The site in this story posed an awkward chemical problem. It offered a binder small alanines and threonines, a few larger hydrophobic side chains, and a scattering of positive charges, so any partner had to cover nonpolar surface while accommodating the polar groups beside it. The target was a putative transcriptional regulator from Oscillospiraceae, possibly just one domain of it.

Here was the target's sequence: MRLSEAELEIMEQIWKLERPVTAAELAGPLQQKGWKPTTLLTFLARMAAKGALKVEKRGKQNVYTACVSSEQYRAAEAQELLTRLYSGNVKSMVAALYDGNALSGDQLNELRDWLESR

And here was the starting design, a helical minibinder of 66 residues: SALDEFFDEVEKDPSGDTSHILRMLELAEETGNEILVDVAKEALGLEDDEELDKWYAKEKAKKAAQ

Folding the sequences together gives this model.
Amino acid sequence: MRLSEAELEIMEQIWKLERPVTAAELAGPLQQKGWKPTTLLTFLARMAAKGALKVEKRGKQNVYTACVSSEQYRAAEAQELLTRLYSGNVKSMVAALYDGNALSGDQLNELRDWLESR
Amino acid sequence: SALDEFFDEVEKDPSGDTSHILRMLELAEETGNEILVDVAKEALGLEDDEELDKWYAKEKAKKAAQ
Repeated sequence: MRLSEAELEIMEQIWKLERPVTAAELAGPLQQKGWKPTTLLTFLARMAAKGALKVEKRGKQNVYTACVSSEQYRAAEAQELLTRLYSGNVKSMVAALYDGNALSGDQLNELRDWLESR
Repeated sequence: SALDEFFDEVEKDPSGDTSHILRMLELAEETGNEILVDVAKEALGLEDDEELDKWYAKEKAKKAAQ
């Protein structure tokens, strides 16, 4: 299951709230996108059709719950990217970031520290 | 699929007008997808399936008359 950029922005807000949410509760955090309410609801329907959200009725409105955690989603996306672009080779992916100056010294130190504490 | 094509169109044109709701209900009818019906009711501010059915029938008649 893969989310578009717009859908991932919505999903990030849902994960941040850590509870079932209504579309109205999402509209405030997402107001800078300039989406009409029907646009937000259509994106939520697509996310539900993809299996990313569970939808339950609450009176006049629906309540949306994430079916996967942000950690689960990010791990799956990272594995897919690793497989697709780097043949499953983690060292190759890290090397590409390092050689391309896409890793800061702080980022590299954090990675090293994390690995040593495993 | 027709659902994938619809959602791609919405993402490219996020205007969110009632033509998107009408198309959503048409796809729900064709596929049996109840989630699309529930979302369409919320978008229209309707609780009642009867009200939704009346709105849908009216909009289909308007479209056919064009």

The complexes were all modeled, and every binding outcome was a prediction drawn from them, with nothing measured. Each new design was made from the working design, the best so far, and compared with it.

We began with E11Q/I35L. The binder's Glu11 formed a salt bridge with target Arg46, hydrogen-bonded to Ser4 and lay against Phe43, while its Ile35 touched target Ala48. So here was the deal: this variant was predicted to bind worse. It could not be placed reliably, leaving open whether the lost charge or the reshaped hydrophobic side chain mattered.

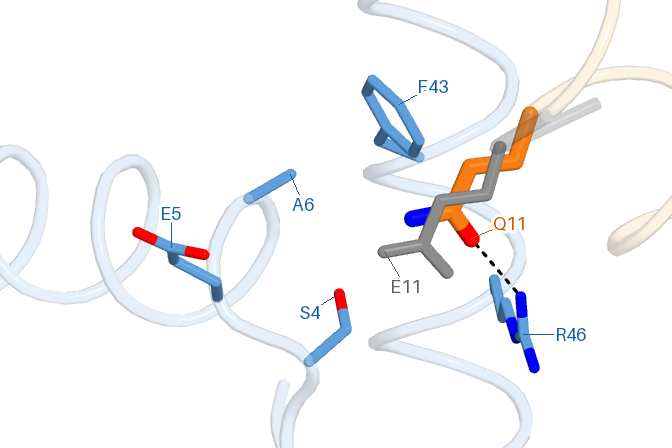
E11Q near target Ser4, Phe43 and Arg46, with the old side chain gray, the new one orange and target residues blue. Here and below, any dashes link polar atoms that lie close in one sampled model; the discussion ignores those that don't recur across predictions.

Next came E42D/E47L. Binder Glu42 rested against target Leu41 and Gln61 and hydrogen-bonded to Asn62 and Tyr64; binder Glu47 made a backbone hydrogen bond with target Lys57 and touched Lys60. For this variant, predicted affinity declined. Its geometry was uncertain, but aspartate, one carbon shorter, may have fallen short of glutamate's partners.

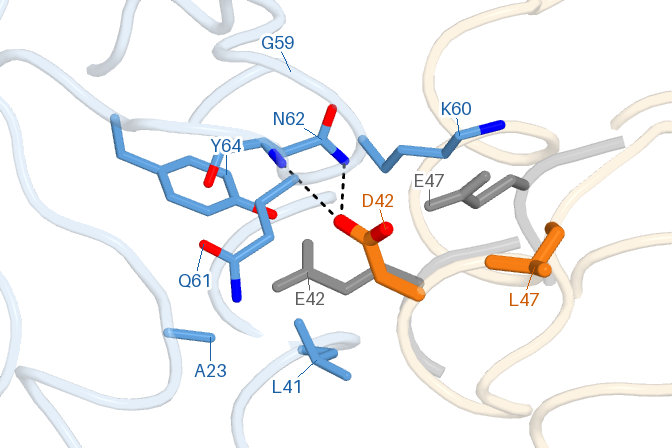
E42D/E47L with target Leu41, Lys60, Asn62 and Tyr64.

G16Q/E42Y/E47W changed the same glutamates along with binder Gly16, whose backbone hydrogen-bonded to target Thr38 and Thr39. In the model, the combination appeared to impair binding. No dependable arrangement emerged. Crowding was plausible, since every replacement was larger.

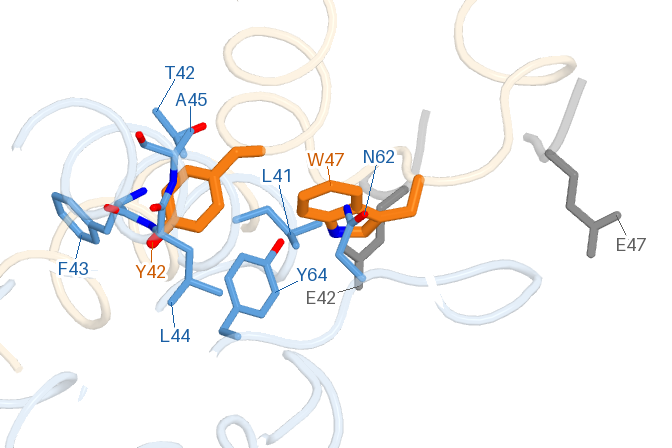
E42Y/E47W laid onto the earlier design's pose, near target Leu41, Asn62 and Tyr64.

F7R/I35L altered binder Phe7, which covered target Thr42, Ala45 and Arg46, and binder Ile35, the neighbor of target Ala48. Following these substitutions, the complex showed impaired predicted binding. The new contacts were unresolved. An arginine facing target Arg46 could have been repelled, although I35L had now featured in two losses.

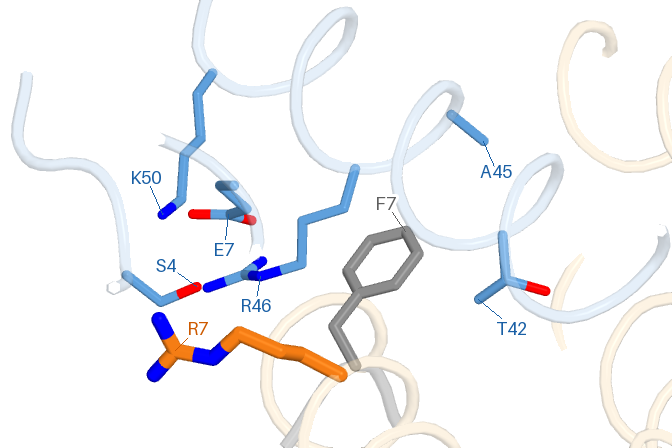
F7R beside target Thr42, Ala45 and Arg46.

F6D/F7G/D17G replaced the two binder phenylalanines that met target Thr42, plus Asp17, which only grazed target Thr38. The deal here was a variant predicted to bind far worse, with no trustworthy placement. Stripping both rings probably removed much of the nonpolar cover, and glycine also tends to loosen a helix.

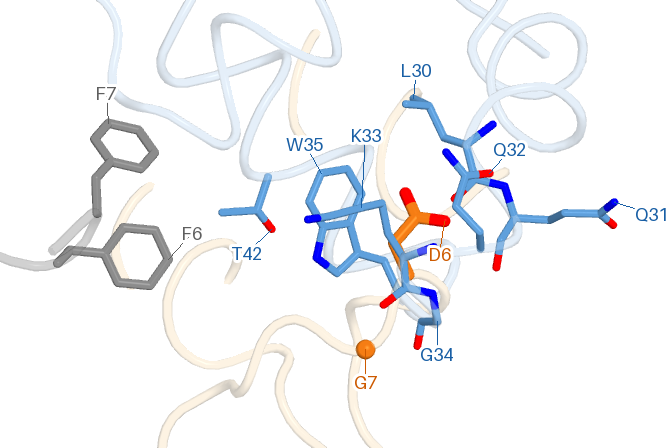
F6D/F7G laid onto the earlier design's pose, with target Gly34, Trp35 and Thr42.

M24L/L27I/E42D looked chemically modest. Binder Met24 touched target Thr42, binder Leu27 had no lasting target contact, and binder Glu42 reached target Asn62 and Tyr64. For this variant, computed affinity fell. Without a settled structure, I could not separate the shortened acid from altered packing in the binder's second helix.

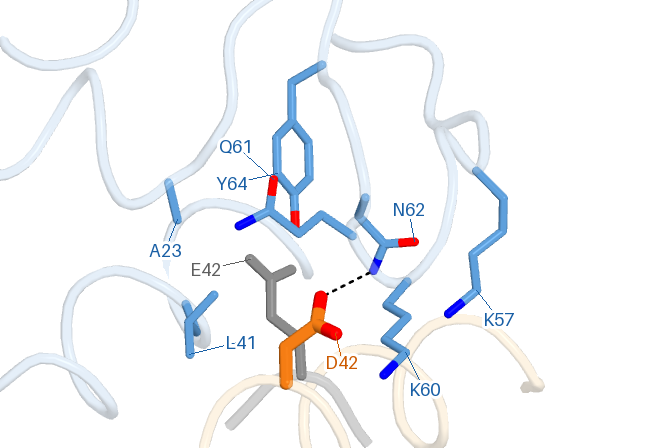
E42D among target Leu41, Gln61, Asn62 and Tyr64.

F6L/E11D trimmed binder Phe6, against target Thr42, and binder Glu11, the salt-bridge partner of target Arg46. The pair appeared to weaken modeled binding. The binder's position was unclear, but preserving hydrophobic character and charge evidently did not suffice.

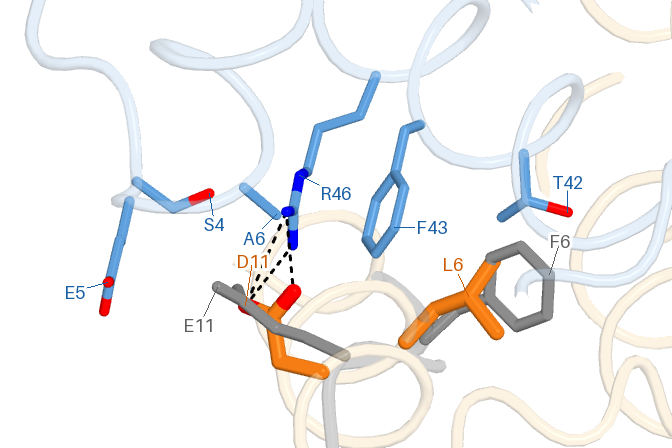
F6L/E11D near target Thr42, Phe43 and Arg46.

Then came P14Q/D38Y/E42M. The backbones of binder Pro14 and Asp38 hydrogen-bonded to target Thr39 and Asn62, respectively, while binder Glu42 engaged target Asn62 and Tyr64. Following this change, predicted binding was severely impaired. The model gave no firm contacts. Methionine had the length but lacked a carboxylate, which offered one possible explanation.

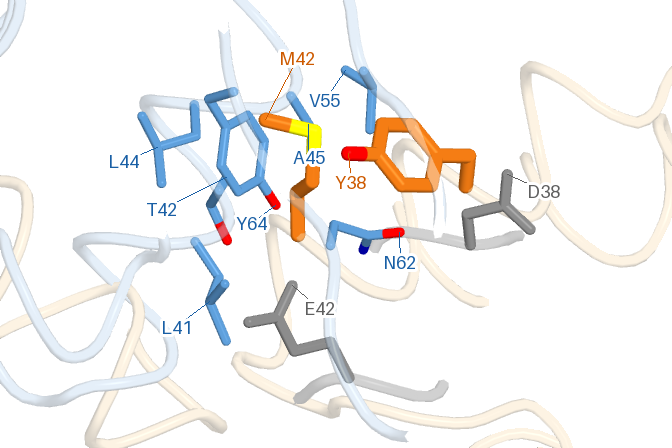
D38Y/E42M laid onto the earlier design's pose, near target Leu41, Asn62 and Tyr64.

F7L/E11V returned to the first helix, where binder Phe7 lay over target Thr42, Ala45 and Arg46, and binder Glu11 met target Ser4, Phe43 and Arg46. Here was the deal: it was predicted to bind better, and became the working design. Binder Leu7 contacted target Thr42, Phe43 and Arg46, and binder Val11 sat against target Phe43. Binder Asp4 took over from Asp8 in pairing with target Arg46, which binder Leu3 now touched too. Binder Ile21 gained target Thr38, while Val10 lost target Thr42. The smaller side chains may have let the helix settle differently, with another acid serving the arginine.

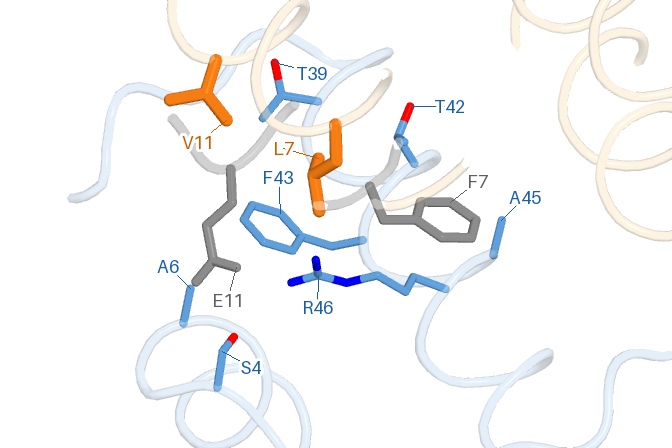
F7L/E11V facing target Thr42, Phe43 and Arg46.

L7F/V11Q/H20E changed the binder's Leu7 and Val11, both against target Phe43, and its His20, which brushed target Thr38. For this variant, predicted affinity dropped steeply. There was no reliable structure to inspect, and no way to single out a culprit.

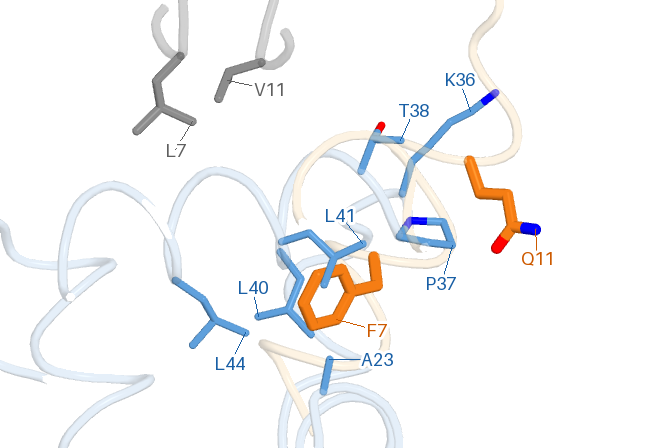
L7F/V11Q laid onto the earlier design's pose, with target Lys36, Thr38 and Leu41.

L7F/D13N again replaced binder Leu7, in contact with target Thr42, Phe43 and Arg46, this time alongside Asp13, which had no steady target partner. It appeared to impair modeled binding greatly, and the arrangement was indeterminate. It was tempting to blame the ring, but two substitutions had been made.

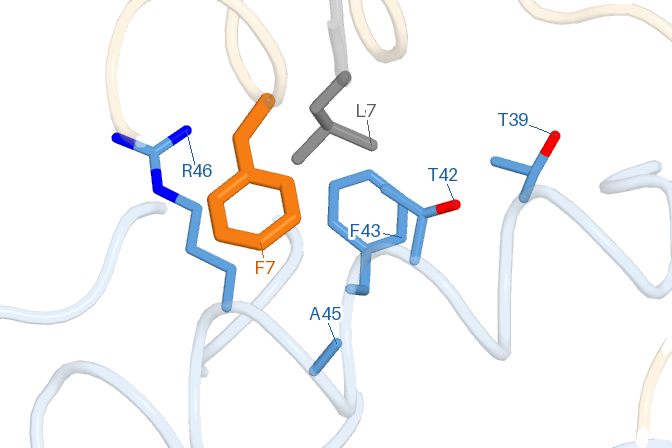
L7F near target Thr42, Phe43 and Arg46.

L7F/P14N/K58E combined that same replacement of Leu7 with changes at binder Pro14, whose backbone now hydrogen-bonded to target Lys36, and Lys58, which lacked a regular target contact. Following these substitutions, the complex showed improved predicted binding, and all three were carried forward. Binder Asn14 hydrogen-bonded to the backbone of target Gly34 and Lys36 and to Thr39, and leaned on Trp35. Binder Phe7 again covered target Thr42, Ala45 and Arg46, binder Asp8 regained its salt bridge, and Glu58 stayed clear of the target. Unlike proline, asparagine can donate hydrogen bonds, so it plausibly secured the target's loop, though it was never tested alone. Phenylalanine at binder position 7 was clearly acceptable in this setting.

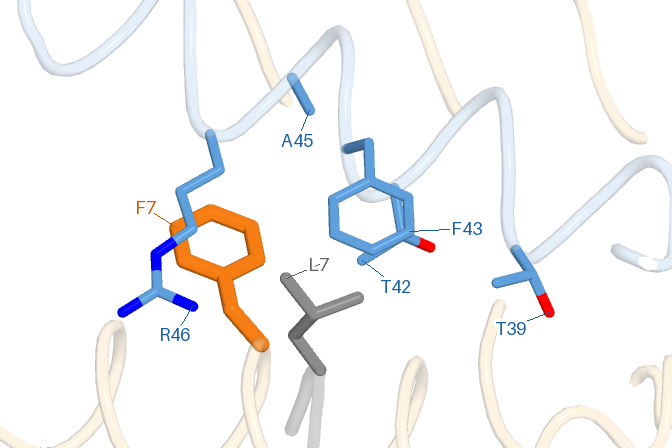
L7F with target Thr42, Ala45 and Arg46.

K12A/H20E changed binder Lys12 and His20, neither of which held a steady target contact at this point. The deal this time was better predicted binding, and the pair joined the working design. Binder Glu20 hydrogen-bonded to target Thr38, while Ala12 made no lasting contact. A carboxylate suits a threonine hydroxyl, but removing a positive charge near this basic site might also have helped. H20E had appeared in an earlier loss, so its company seemed to matter.

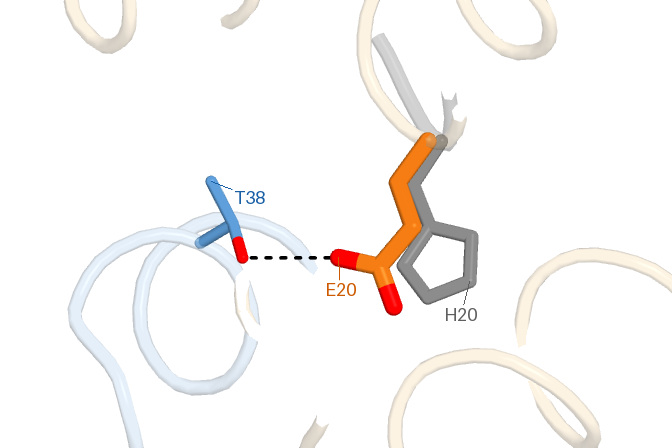
H20E beside target Thr38.

E20H/E42D replaced binder Glu20, bonded to target Thr38, and binder Glu42, which touched target Leu41 and Gln61 and bonded to Asn62 and Tyr64. For this variant, computed affinity declined sharply. Binder His20 had no stable partner, and Asp42 merely touched target Asn62, its hydrogen bonds gone. Binder Glu47 also lost its contact with target Gly59. This supported the idea that position 42 needed reach as well as charge, although both substitutions had cost interactions.

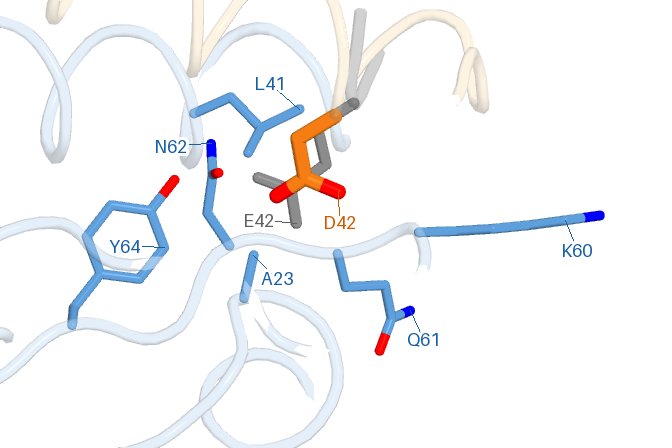
E42D with target Leu41, Gln61, Asn62 and Tyr64.

L36M/E42Y altered binder Leu36, in only glancing contact with target Ala45, and once more Glu42, the partner of target Asn62 and Tyr64. It appeared to do great harm to modeled binding, and no convincing placement emerged. A rigid ring was probably a poor substitute for a flexible acid, but the methionine could have contributed.

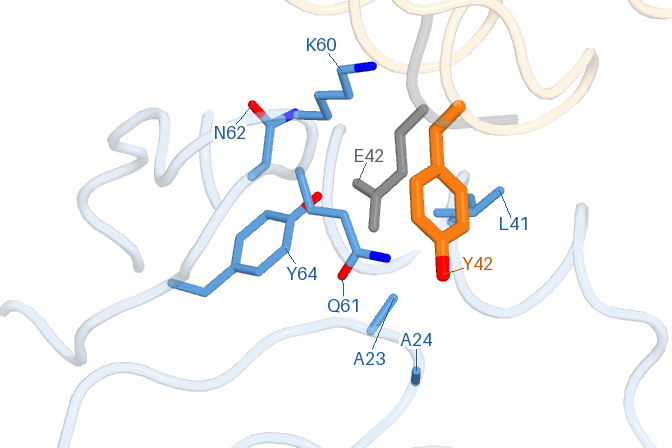
E42Y near target Leu41, Asn62 and Tyr64.

F7V/V11Q/D13N revisited the first helix. Binder Phe7 met target Thr42, Ala45 and Arg46, binder Val11 met target Thr39, Thr42 and Phe43, and binder Asp13 had no consistent partner. Following these substitutions, predicted binding improved, giving a new working design. Binder Val7 contacted target Thr42, Phe43 and Arg46, Gln11 lay against target Phe43, and Asn13 remained unengaged. Binder Leu3 and Asp4 returned to target Arg46, and binder Phe6 to target Thr42. As with leucine, a smaller residue at position 7 seemed to admit its neighbors. Gln11 and Asn13 had both appeared in losing designs, another sign that context mattered.

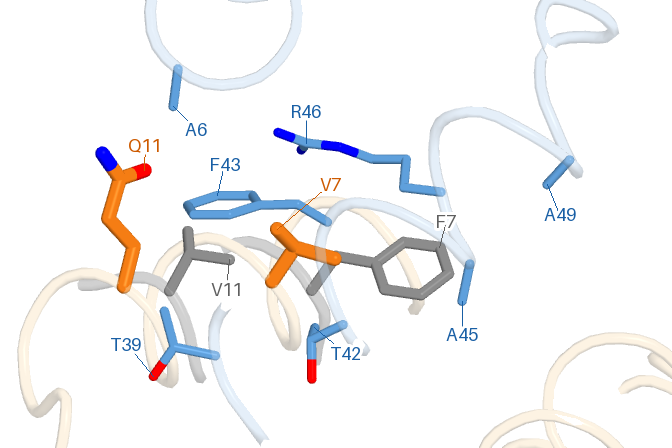
F7V/V11Q facing target Thr42, Phe43 and Arg46.

L36N/D48S involved binder Leu36, which just skimmed target Ala45, and binder Asp48, which had no persistent target contact. So here was the deal: the variant was predicted to bind far worse. Its placement was unreliable, and the old contacts did not explain the loss. Perhaps the leucine supported the binder's own fold.

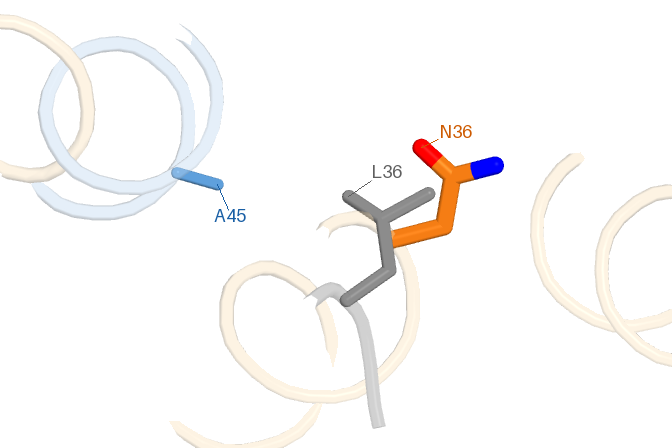
L36N laid onto the earlier design's pose, near target Ala45.

F6L/L36M/E47T changed the binder's Phe6, Leu36 and Glu47, which respectively touched target Thr42, grazed Ala45 and met Gly59. For this variant, expected affinity fell heavily. The new contacts could not be trusted. Each position had been altered in earlier losses, but never alone, so the cause stayed open.

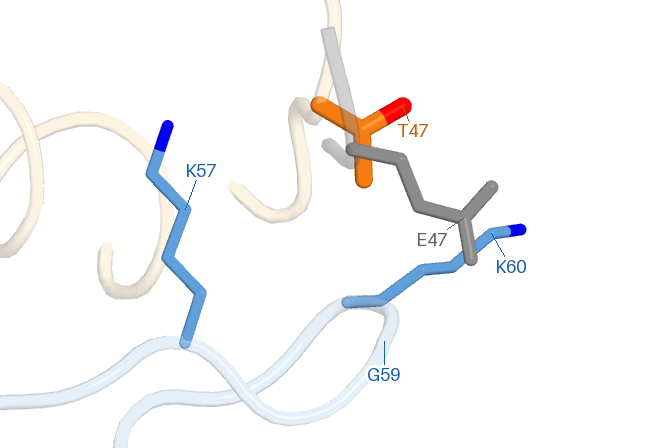
E47T near target Lys57, Gly59 and Lys60.

The best design overall was therefore the one produced by F7V/V11Q/D13N. Relative to the start, it carried F7V/E11Q/K12A/D13N/P14N/H20E/K58E. It was predicted to bind far better than the starting design, with a confidently modeled interface.

Here was its sequence: SALDEFVDEVQANNSGDTSEILRMLELAEETGNEILVDVAKEALGLEDDEELDKWYAEEKAKKAAQ

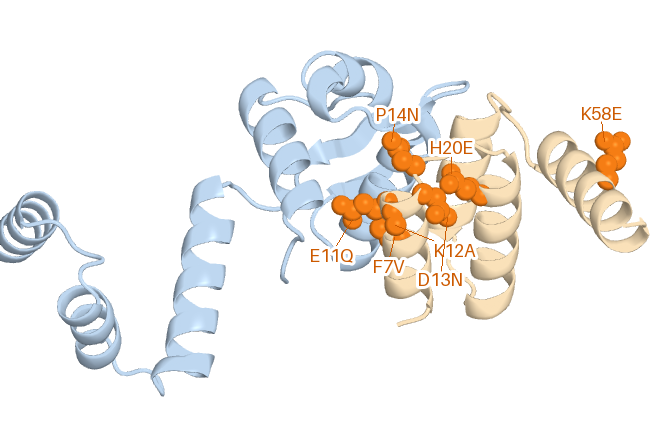
The whole final complex, with the target pale blue, the binder pale orange and side chains that differ from the start as orange spheres.

So what did this target want? The predictions favored nonpolar cover over the target helix bearing Thr42, Phe43 and Arg46, supplied by binder Leu3, Phe6, Val7 and Val10. Position 7 could hold valine, leucine or phenylalanine, depending on its neighbors. Position 11 could meet target Phe43 with valine or glutamine, while binder Asp4 and Asp8 were available to pair with target Arg46. Farther along, binder Ile35 and Val39 covered target Leu41, Ala45 and Ala48.

Around that patch, the predictions favored well-placed hydrogen bonds: an asparagine at binder position 14 for the target's loop backbone and Thr39, a glutamate at 20 for target Thr38, and a full-length glutamate at 42 for target Asn62 and Tyr64.

They disfavored designs with arginine or glycine at binder position 7, and every design that replaced binder Glu42, Phe6, Ile35, Leu36 or Glu47. Because substitutions always came in groups, those were cautions about combinations, and the best supported was to avoid shortening Glu42 or taking away its carboxylate.